Target, a Peptidase M15B domain-containing protein from Pseudomonadota: MRNKLLAALALFAAPGALSAARLCPGQEVAAMADGRMLGHLPYEEARAEDLVPAPAGFAIGGKCKLRREVVADLERMLAAANANPELRGAVRAVSCHRSIARQGQVFCGQIGPRKRSRDAADRARWVGPPGYSEHATGYALDFGTRPSRGCHDVDPCFARTAVGRWLLVHAAEFGFELSFPAGNAQGVSYEPWHWRWVGMSSTAPGAAVARAIFTRARASFPAQPAVIDNPARALSPGPGFTLR

Starting design, a 76-residue minibinder: MKLNLPEEIEEDEYEYMLEKFKEFAEEKGLKFEDIYSSSSPGQTYYEKINTMIKYLEEQGVDVKDLLKSLEKGMSH

The two are predicted to dock like this:
Amino acid sequence: MRNKLLAALALFAAPGALSAARLCPGQEVAAMADGRMLGHLPYEEARAEDLVPAPAGFAIGGKCKLRREVVADLERMLAAANANPELRGAVRAVSCHRSIARQGQVFCGQIGPRKRSRDAADRARWVGPPGYSEHATGYALDFGTRPSRGCHDVDPCFARTAVGRWLLVHAAEFGFELSFPAGNAQGVSYEPWHWRWVGMSSTAPGAAVARAIFTRARASFPAQPAVIDNPARALSPGPGFTLR
Amino acid sequence: MKLNLPEEIEEDEYEYMLEKFKEFAEEKGLKFEDIYSSSSPGQTYYEKINTMIKYLEEQGVDVKDLLKSLEKGMSH
């Protein structure tokens, strides 16, 4: 075999191009150089044995499962909210843990010519792709409120509801931080309903695992409000400095 | 009027949607039991949702806000 110009042609192969993922039928998308998919961070699915039901009456119909340490702090937060007559019974969940397979169905099912999203890039502005959603971890949930008072679930109007305003002030006291604040550096739309649990402190039960999972999210795309282990910094406009 | 939802609906999602129908019925002064009984046990959850919407439309009820509410709840 004389002519080695074939070896030179092999050098033009694009080694990174083989990492494209088929998110949905007709939606092949390459991961970004930093490993994100359409701006979203990768997450592994919680094991079924790590998930427990949330308190009865918390889900708006159906079921809500979360990590057991999340449920412990959630129960405390709901008790605090229920002590306020305006909020009694009003803090609810729209969705909680969602498997990667189910996330894929929810993500893909709204893509199409007569659907809410034209393609995967448009869809991802609002919904994490399968394998790239905090809901898979069992540490994140979407809050809602009842009565809804004309505010649809998973709508920015949630921030102006009594529950939404209360969560913005108090949820961090129970280890919940807002994953996607307005204008976030991650480029995800504002989601005042979507909160992740990281524990009240680094030593809280389960917090080390949650914080390890969210290390990159908290460092690169800080929550606001964020859980801050040093309360003296509550007047600071900066993100949470407790993980770095 | 077409329902913009995935055809495969899980039980917990269906129960969430039933709560939407209950809330809508209360708001409109309707009986949820009448809406629910328009569906049949042998239907899929998707078919039950469509049947209940069709029932409301046949009663002359404007369902646009209900449809938006059902679709948004499946967004995340």
């Amino acid at each position: 075999m004389r002519n080695k110009l074939l070896a030179a042609l092999a050098l033009f192969a694009a080694p990174g191009a083989l990492s494209a993922a088929r998110l949905c039928p007709g939606q092949e998308v390459a991961a970004m150089a930093d490993g994100r998919m359409l701006g979203h961070l990768p997450y592994e699915e919680a094991r079924a044995e790590d998930l427990v039901p949330a308190p009865a009456g918390f889900a708006i119909g159906g079921k809500c499962k979360l990590r057991r340490e999340v449920v412990a702090d959630l129960e405390r937060m709901l008790a605090a909210a229920n002590a306020n007559p305006e909020l009694r019974g009003a803090v609810r969940a729209v969705s909680c843990h969602r498997s990667i397979a189910r996330q894929g169905q929810v993500f893909c099912g709204q893509i199409g010519p007569r659907k809410r999203s034209r393609d995967a890039a448009d869809r991802a502005r609002w919904v994490g792709p399968p394998g790239y959603s905090e809901h898979a971890t069992g540490y994140a949930l979407d809050f809602g409120t009842r009565p809804s008072r004309g505010c649809h679930d998973v709508d920015p109007c949630f921030a102006r509801t009594a529950v939404g305003r209360w969560l913005l002030v108090h949820a961090a006291e129970f280890g919940f931080e807002l994953s996607f604040p307005a204008g976030n550096a991650q480029g995800v739309s504002y989601e005042p309903w979507h909160w992740r649990w990281v524990g009240m402190s680094s030593t809280a039960p389960g917090a080390a695992v949650a914080r390890a999972i969210f290390t990159r999210a908290r460092a690169s795309f800080p929550a606001q409000p964020a859980v801050i282990d040093n309360p003296a910094r509550a007047l600071s406009p900066g993100p949470g400095f407790t993980l770095r | 009027m077409k329902l913009n939802l995935p055809e495969e609906i899980e039980e917990d999602e269906y129960e969430y949607m039933l709560e939407k129908f209950k809330e809508f019925a209360e708001e409109k002064g309707l009986k949820f039991e009448d809406i629910y009984s328009s569906s049949s046990p042998g239907q899929t959850y998707y078919e039950k949702i469509n049947t209940m919407i069709k029932y409301l439309e046949e009663q002359g009820v404007d369902v646009k806000d209900l449809l938006k509410s059902l679709e948004k709840g499946m967004s995340h």

The target site consists mostly of loops. It offers positive charges (Arg102, Lys115, Arg116, Arg146), acidic groups (Asp142, Asp153, Asp155) and nonpolar surfaces (Ile60, Val94, Val154). Every structure and every effect on binding described here comes from computation rather than experiment.

Each candidate edits the binder and is compared with the baseline, the best design so far, which is initially the starting design.

## Candidate 1

Q: How does Leu5→Asp alter the predicted interaction with the target?

A: It leaves it essentially unaltered. In the binder's opening loop, Leu5 only grazes target Gln110, whereas aspartate forms a salt bridge with target Lys115. Backbone hydrogen bonds from binder Asn4 and Glu8 disappear, which may cancel the gain.

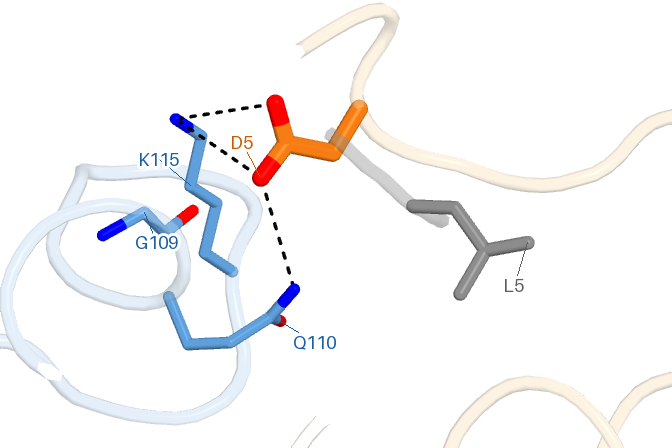
Leu5→Asp near target Gln110 and Lys115, with the old side chain gray, the new one orange and target residues blue. In every panel, a dashed line is a polar contact in that particular model; the text follows the consensus of the predictions, so the two can differ.

## Candidate 2

Q: Are Glu15→Val and Glu71→Phe together expected to enhance or reduce affinity?

A: They are expected to reduce it. In the baseline, Glu15 in binder helix 1 rests against target Gly61, and Glu71 in helix 4 pairs with target Arg116. Losing that salt bridge may hurt, but the candidate cannot be placed reliably on the target, and neither edit can be blamed alone.

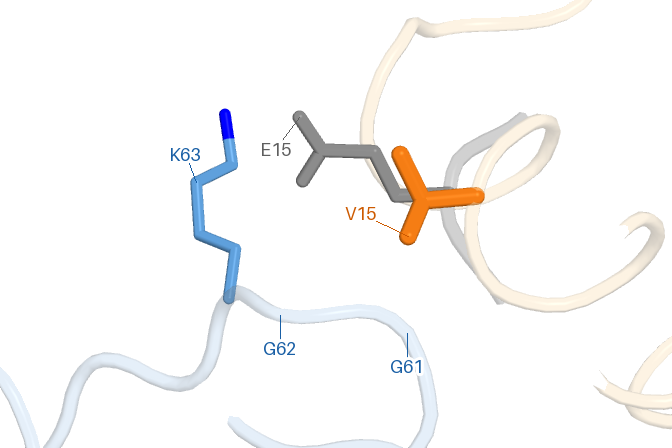
Glu15→Val beside target Gly61, Gly62 and Lys63.

## Candidate 3

Q: Is Asp65→Pro a predicted upgrade for binding?

A: No, it is a sideways move. Either residue at this helix 4 position only brushes target His152, so there appears to be little contact to lose.

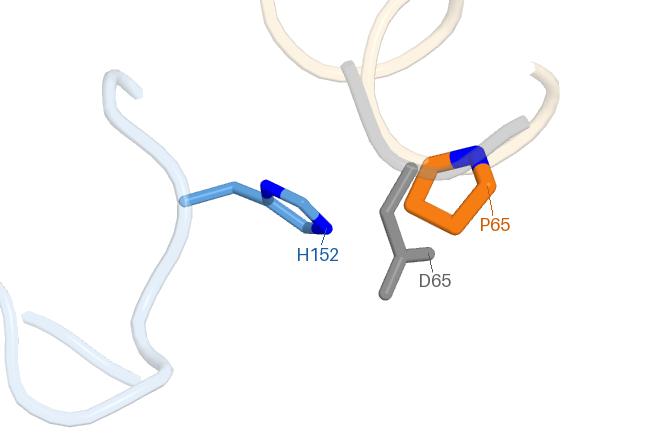
Asp65→Pro near target His152.

## Candidate 4

Q: Is Asp65→Ser predicted to improve on the baseline?

A: No, the two are roughly equal. Serine also makes only marginal contact with target His152, suggesting that this baseline does not depend on a charge here.

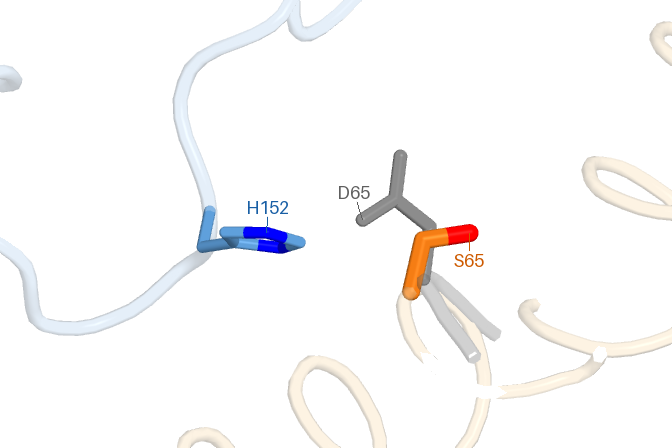
Asp65→Ser near target His152.

## Candidate 5

Q: How do Asn4→Phe and Asp65→Leu alter the modelled interaction?

A: They leave it about the same. The binder's loop residue 4 trades a backbone hydrogen bond to target Gln110 for packing against target Arg116, while still touching target Lys115. Binder Leu65 hardly reaches target His152, and some packing is lost elsewhere.

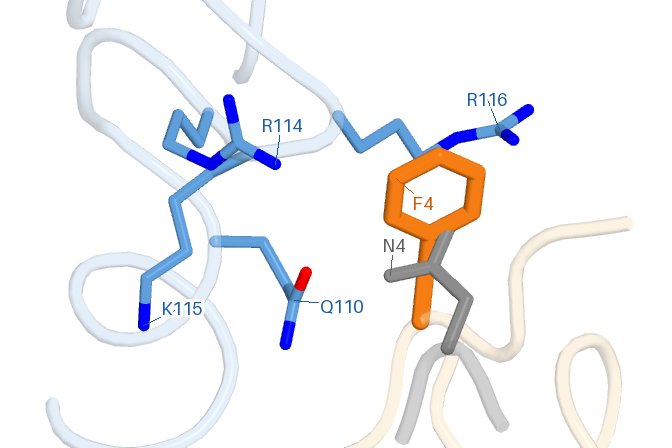
Asn4→Phe with target Gln110, Lys115 and Arg116.

## Candidate 6

Q: Are Glu8→Tyr and Glu19→Gln together expected to raise or lower affinity?

A: They are expected to do neither. Tyrosine keeps the binder loop's backbone hydrogen bond to target Arg102, but leans on target Gln105 instead of hydrogen-bonding to it. In helix 1, glutamine retains contact with target Ile60 and loses target Gly61.

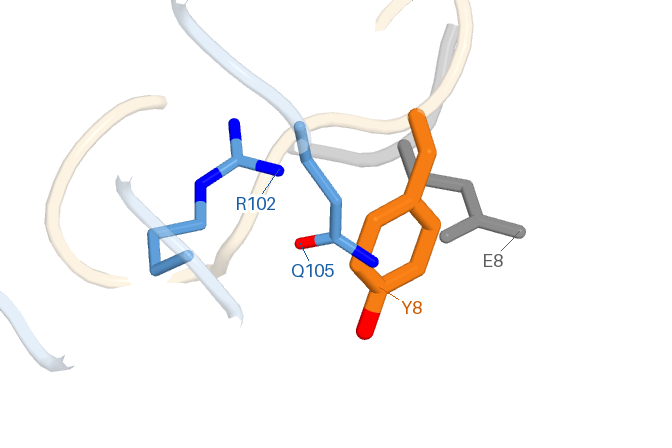
Glu8→Tyr beside target Arg102 and Gln105.

## Candidate 7

Q: Is Lys72→Ile an upgrade in predicted binding?

A: No, it is a sideways move. The helix 4 lysine touches target His152 and Val154 and forms a salt bridge with target Asp155; isoleucine keeps only the valine contact. Relief from repulsion by target Arg116, along with new contacts from binder His76, may offset the loss.

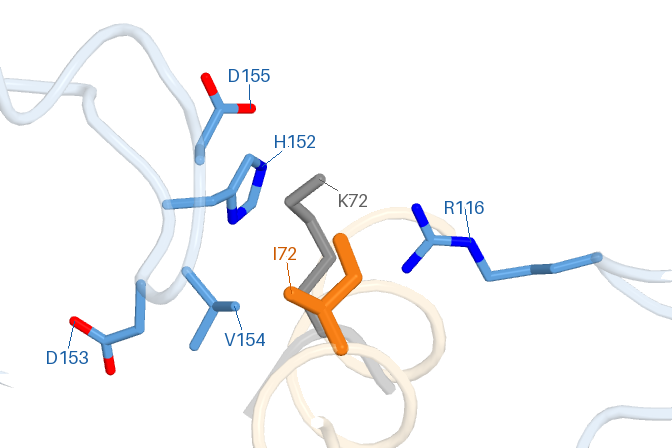
Lys72→Ile among target Arg116, His152, Val154 and Asp155.

## Candidate 8

Q: Is Tyr16→Phe predicted to be an improvement?

A: No, it is a large step backward. Tyr16, in binder helix 1, lies against target Ile60 and Val94 and hydrogen-bonds to target Asp153. Phenylalanine lacks only the hydroxyl, yet yields no dependable model of the complex. The hydrogen bond therefore probably helps anchor the helix.

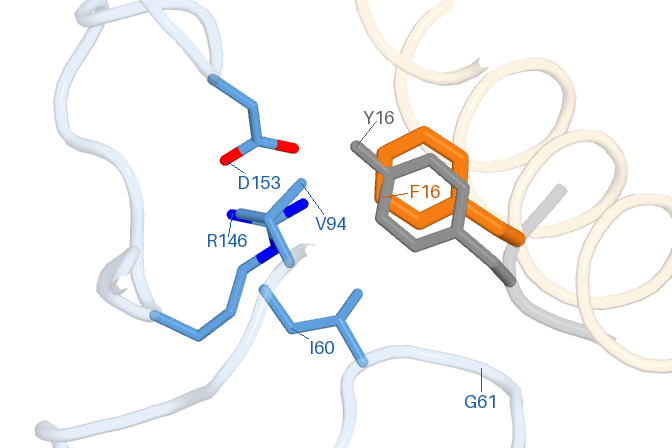
Tyr16→Phe with target Ile60, Val94 and Asp153.

## Candidate 9

Q: What does Glu8→Asp do to the computed interaction?

A: It enhances it. The shorter loop residue keeps the backbone hydrogen bond to target Arg102 and the hydrogen bond to target Gln105, and adds a salt bridge with that arginine. Since the charge is unchanged, better placement of the carboxylate is the likely cause. This candidate becomes the baseline.

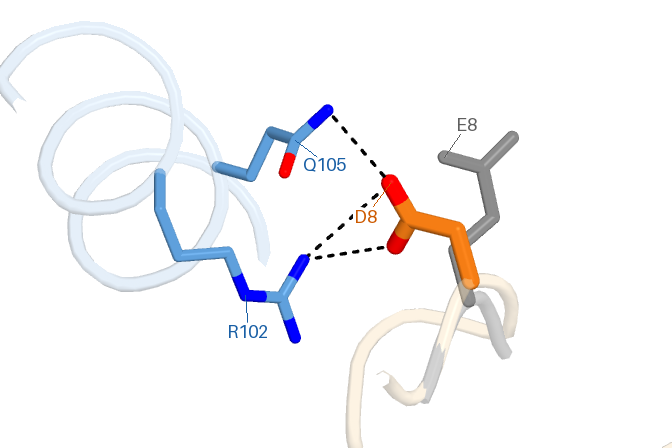
Glu8→Asp beside target Arg102 and Gln105.

## Candidate 10

Q: Are Tyr16→Ser and Glu23→Gln together expected to enhance or reduce affinity?

A: They are expected to reduce it sharply. Binder helix 1 loses both the tyrosine that engages target Ile60, Val94 and Asp153 and the charge that pairs with target Arg146. No trustworthy bound structure emerges. Candidate 8 suggests that losing the tyrosine could suffice, leaving the effect of Glu23→Gln unresolved.

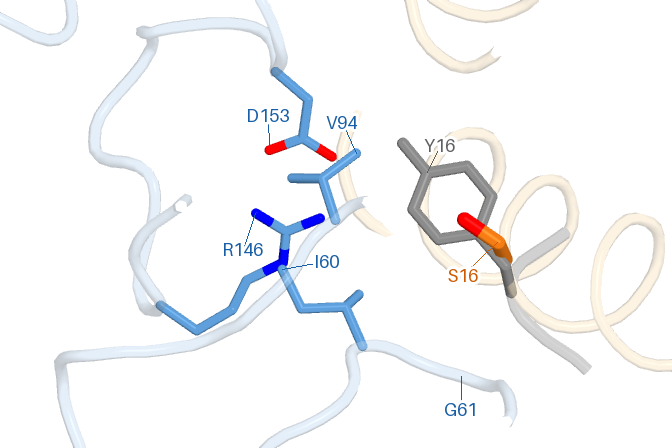
Tyr16→Ser with target Ile60, Val94 and Asp153.

## Candidate 11

Q: Is Lys20→Leu a predicted upgrade over the baseline?

A: Yes, a large one. The helix 1 lysine forms a salt bridge with target Asp153 but sits near the like charge of target Arg146. Leucine scarcely touches either, while binder Asp65, Lys68 and Ser69 gain contacts with target His152. Removing the repulsion plausibly lets the binder settle better, outweighing the lost bridge. The edit joins Glu8→Asp in the baseline.

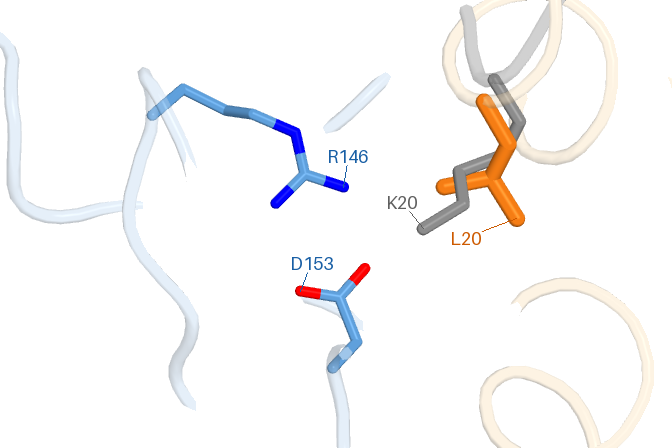
Lys20→Leu near target Arg146 and Asp153.

## Candidate 12

Q: Is the Asn4→Val candidate predicted to be an improvement?

A: No, it is roughly equal. In this baseline the asparagine rests against target Gln110 and Arg116; valine meets target Lys115 instead. The binder loop seems able to exchange such contacts at little cost.

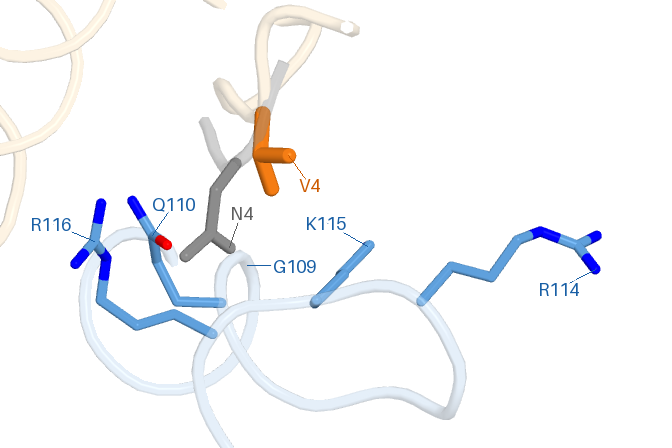
Asn4→Val with target Gln110, Lys115 and Arg116.

## Candidate 13

Q: How does Glu13→Val alter the predicted interaction?

A: It diminishes it. Valine cannot keep this helix 1 position's salt bridge with target Arg102, and binder Asp8 and Glu10 lose their bridges to the same arginine. The replaced glutamate may hold that arginine where all three acids can reach it. New contacts from binder Glu15 and His76 do not make up the difference.

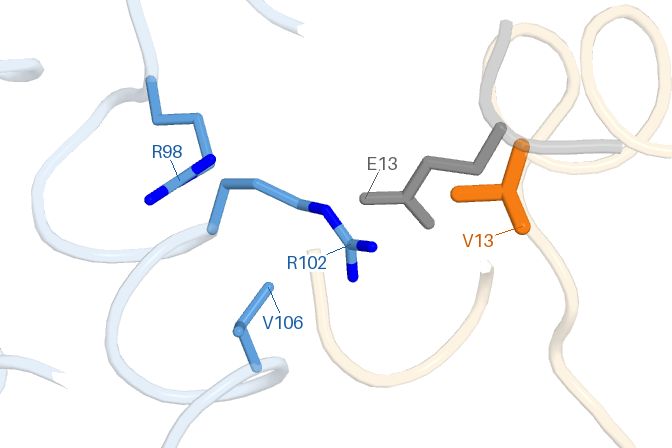
Glu13→Val near target Arg98, Arg102 and Val106.

## Candidate 14

Q: Is Glu10→Asp expected to strengthen or weaken binding?

A: It is expected to do neither. This loop position loses packing against target Arg102 but keeps the salt bridge, and binder Asp12 gains a bridge to target Lys63. Either acid appears to serve.

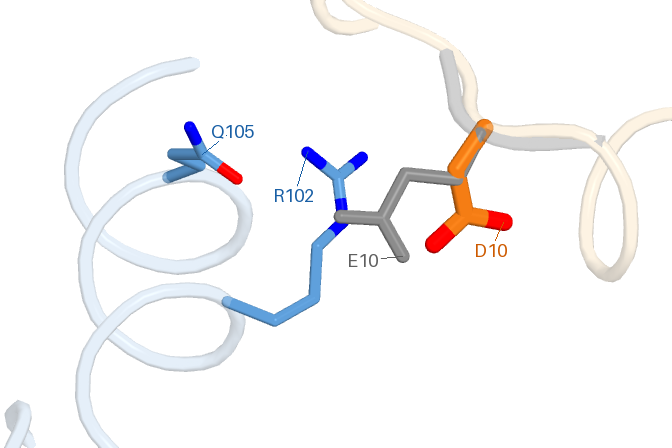
Glu10→Asp beside target Arg102 and Gln105.

## Candidate 15

Q: Are Leu5→Ile and Leu67→Val together a predicted upgrade?

A: Yes, they are. Binder loop residue 5 loses its backbone hydrogen bond to target Gln110, and residue 67 in helix 4 has no lasting target contact before or after. Elsewhere, binder Tyr16 gains packing against target Asp153 and binder Ser75 gains a backbone hydrogen bond to target Arg123, while binder His76 loses packing against target Asp142. The edited residues' own contacts do not explain the gain, and neither edit can take sole credit. Both are carried forward.

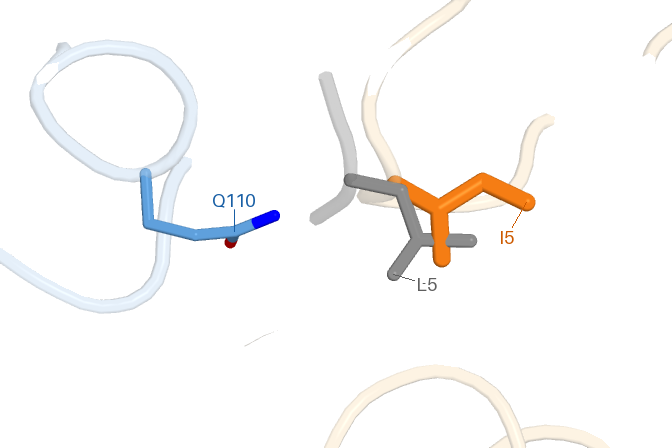
Leu5→Ile near target Gln110.

## What the predictions favor

The best design is candidate 15, which carries Leu5→Ile, Glu8→Asp, Lys20→Leu and Leu67→Val and is predicted to bind far better than the start.

Its sequence: MKLNIPEDIEEDEYEYMLELFKEFAEEKGLKFEDIYSSSSPGQTYYEKINTMIKYLEEQGVDVKDLVKSLEKGMSH

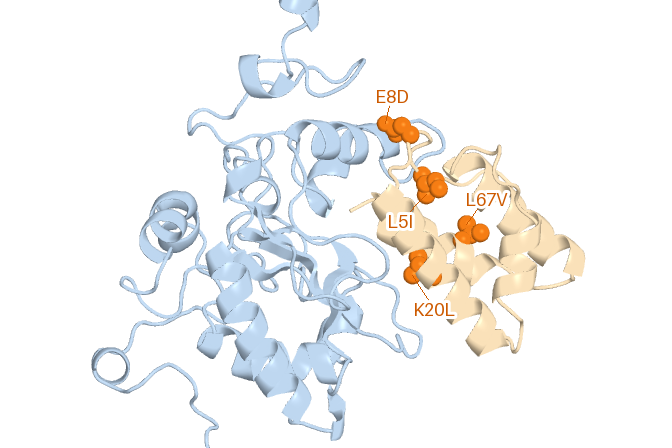
The final complex, with the target pale blue, the binder pale orange and side chains that differ from the start as orange spheres.

The predictions favor tyrosine at binder position 16, offering a ring to target Ile60 and Val94 and a hydroxyl to target Asp153. They also favor an acidic cluster around target Arg102: aspartate at binder position 8, either acid at 10 and glutamate at 13. Near target Arg146, they prefer neutral leucine to lysine at binder position 20.

The modelled interface also includes binder Glu23 pairing with target Arg146, binder Asp65, Lys68 and Ser69 meeting target His152, and binder His76 hydrogen-bonding to target Arg98, Asp142 and Trp193, although none of these is shown to be essential. Binder positions 4, 65 and 72 tolerate the replacements tried, at least in the baselines used.

The predictions argue against removing the hydroxyl of binder Tyr16, breaking up the acidic cluster, placing a positive charge beside target Arg146, or making binder Glu15 and Glu71 nonpolar together.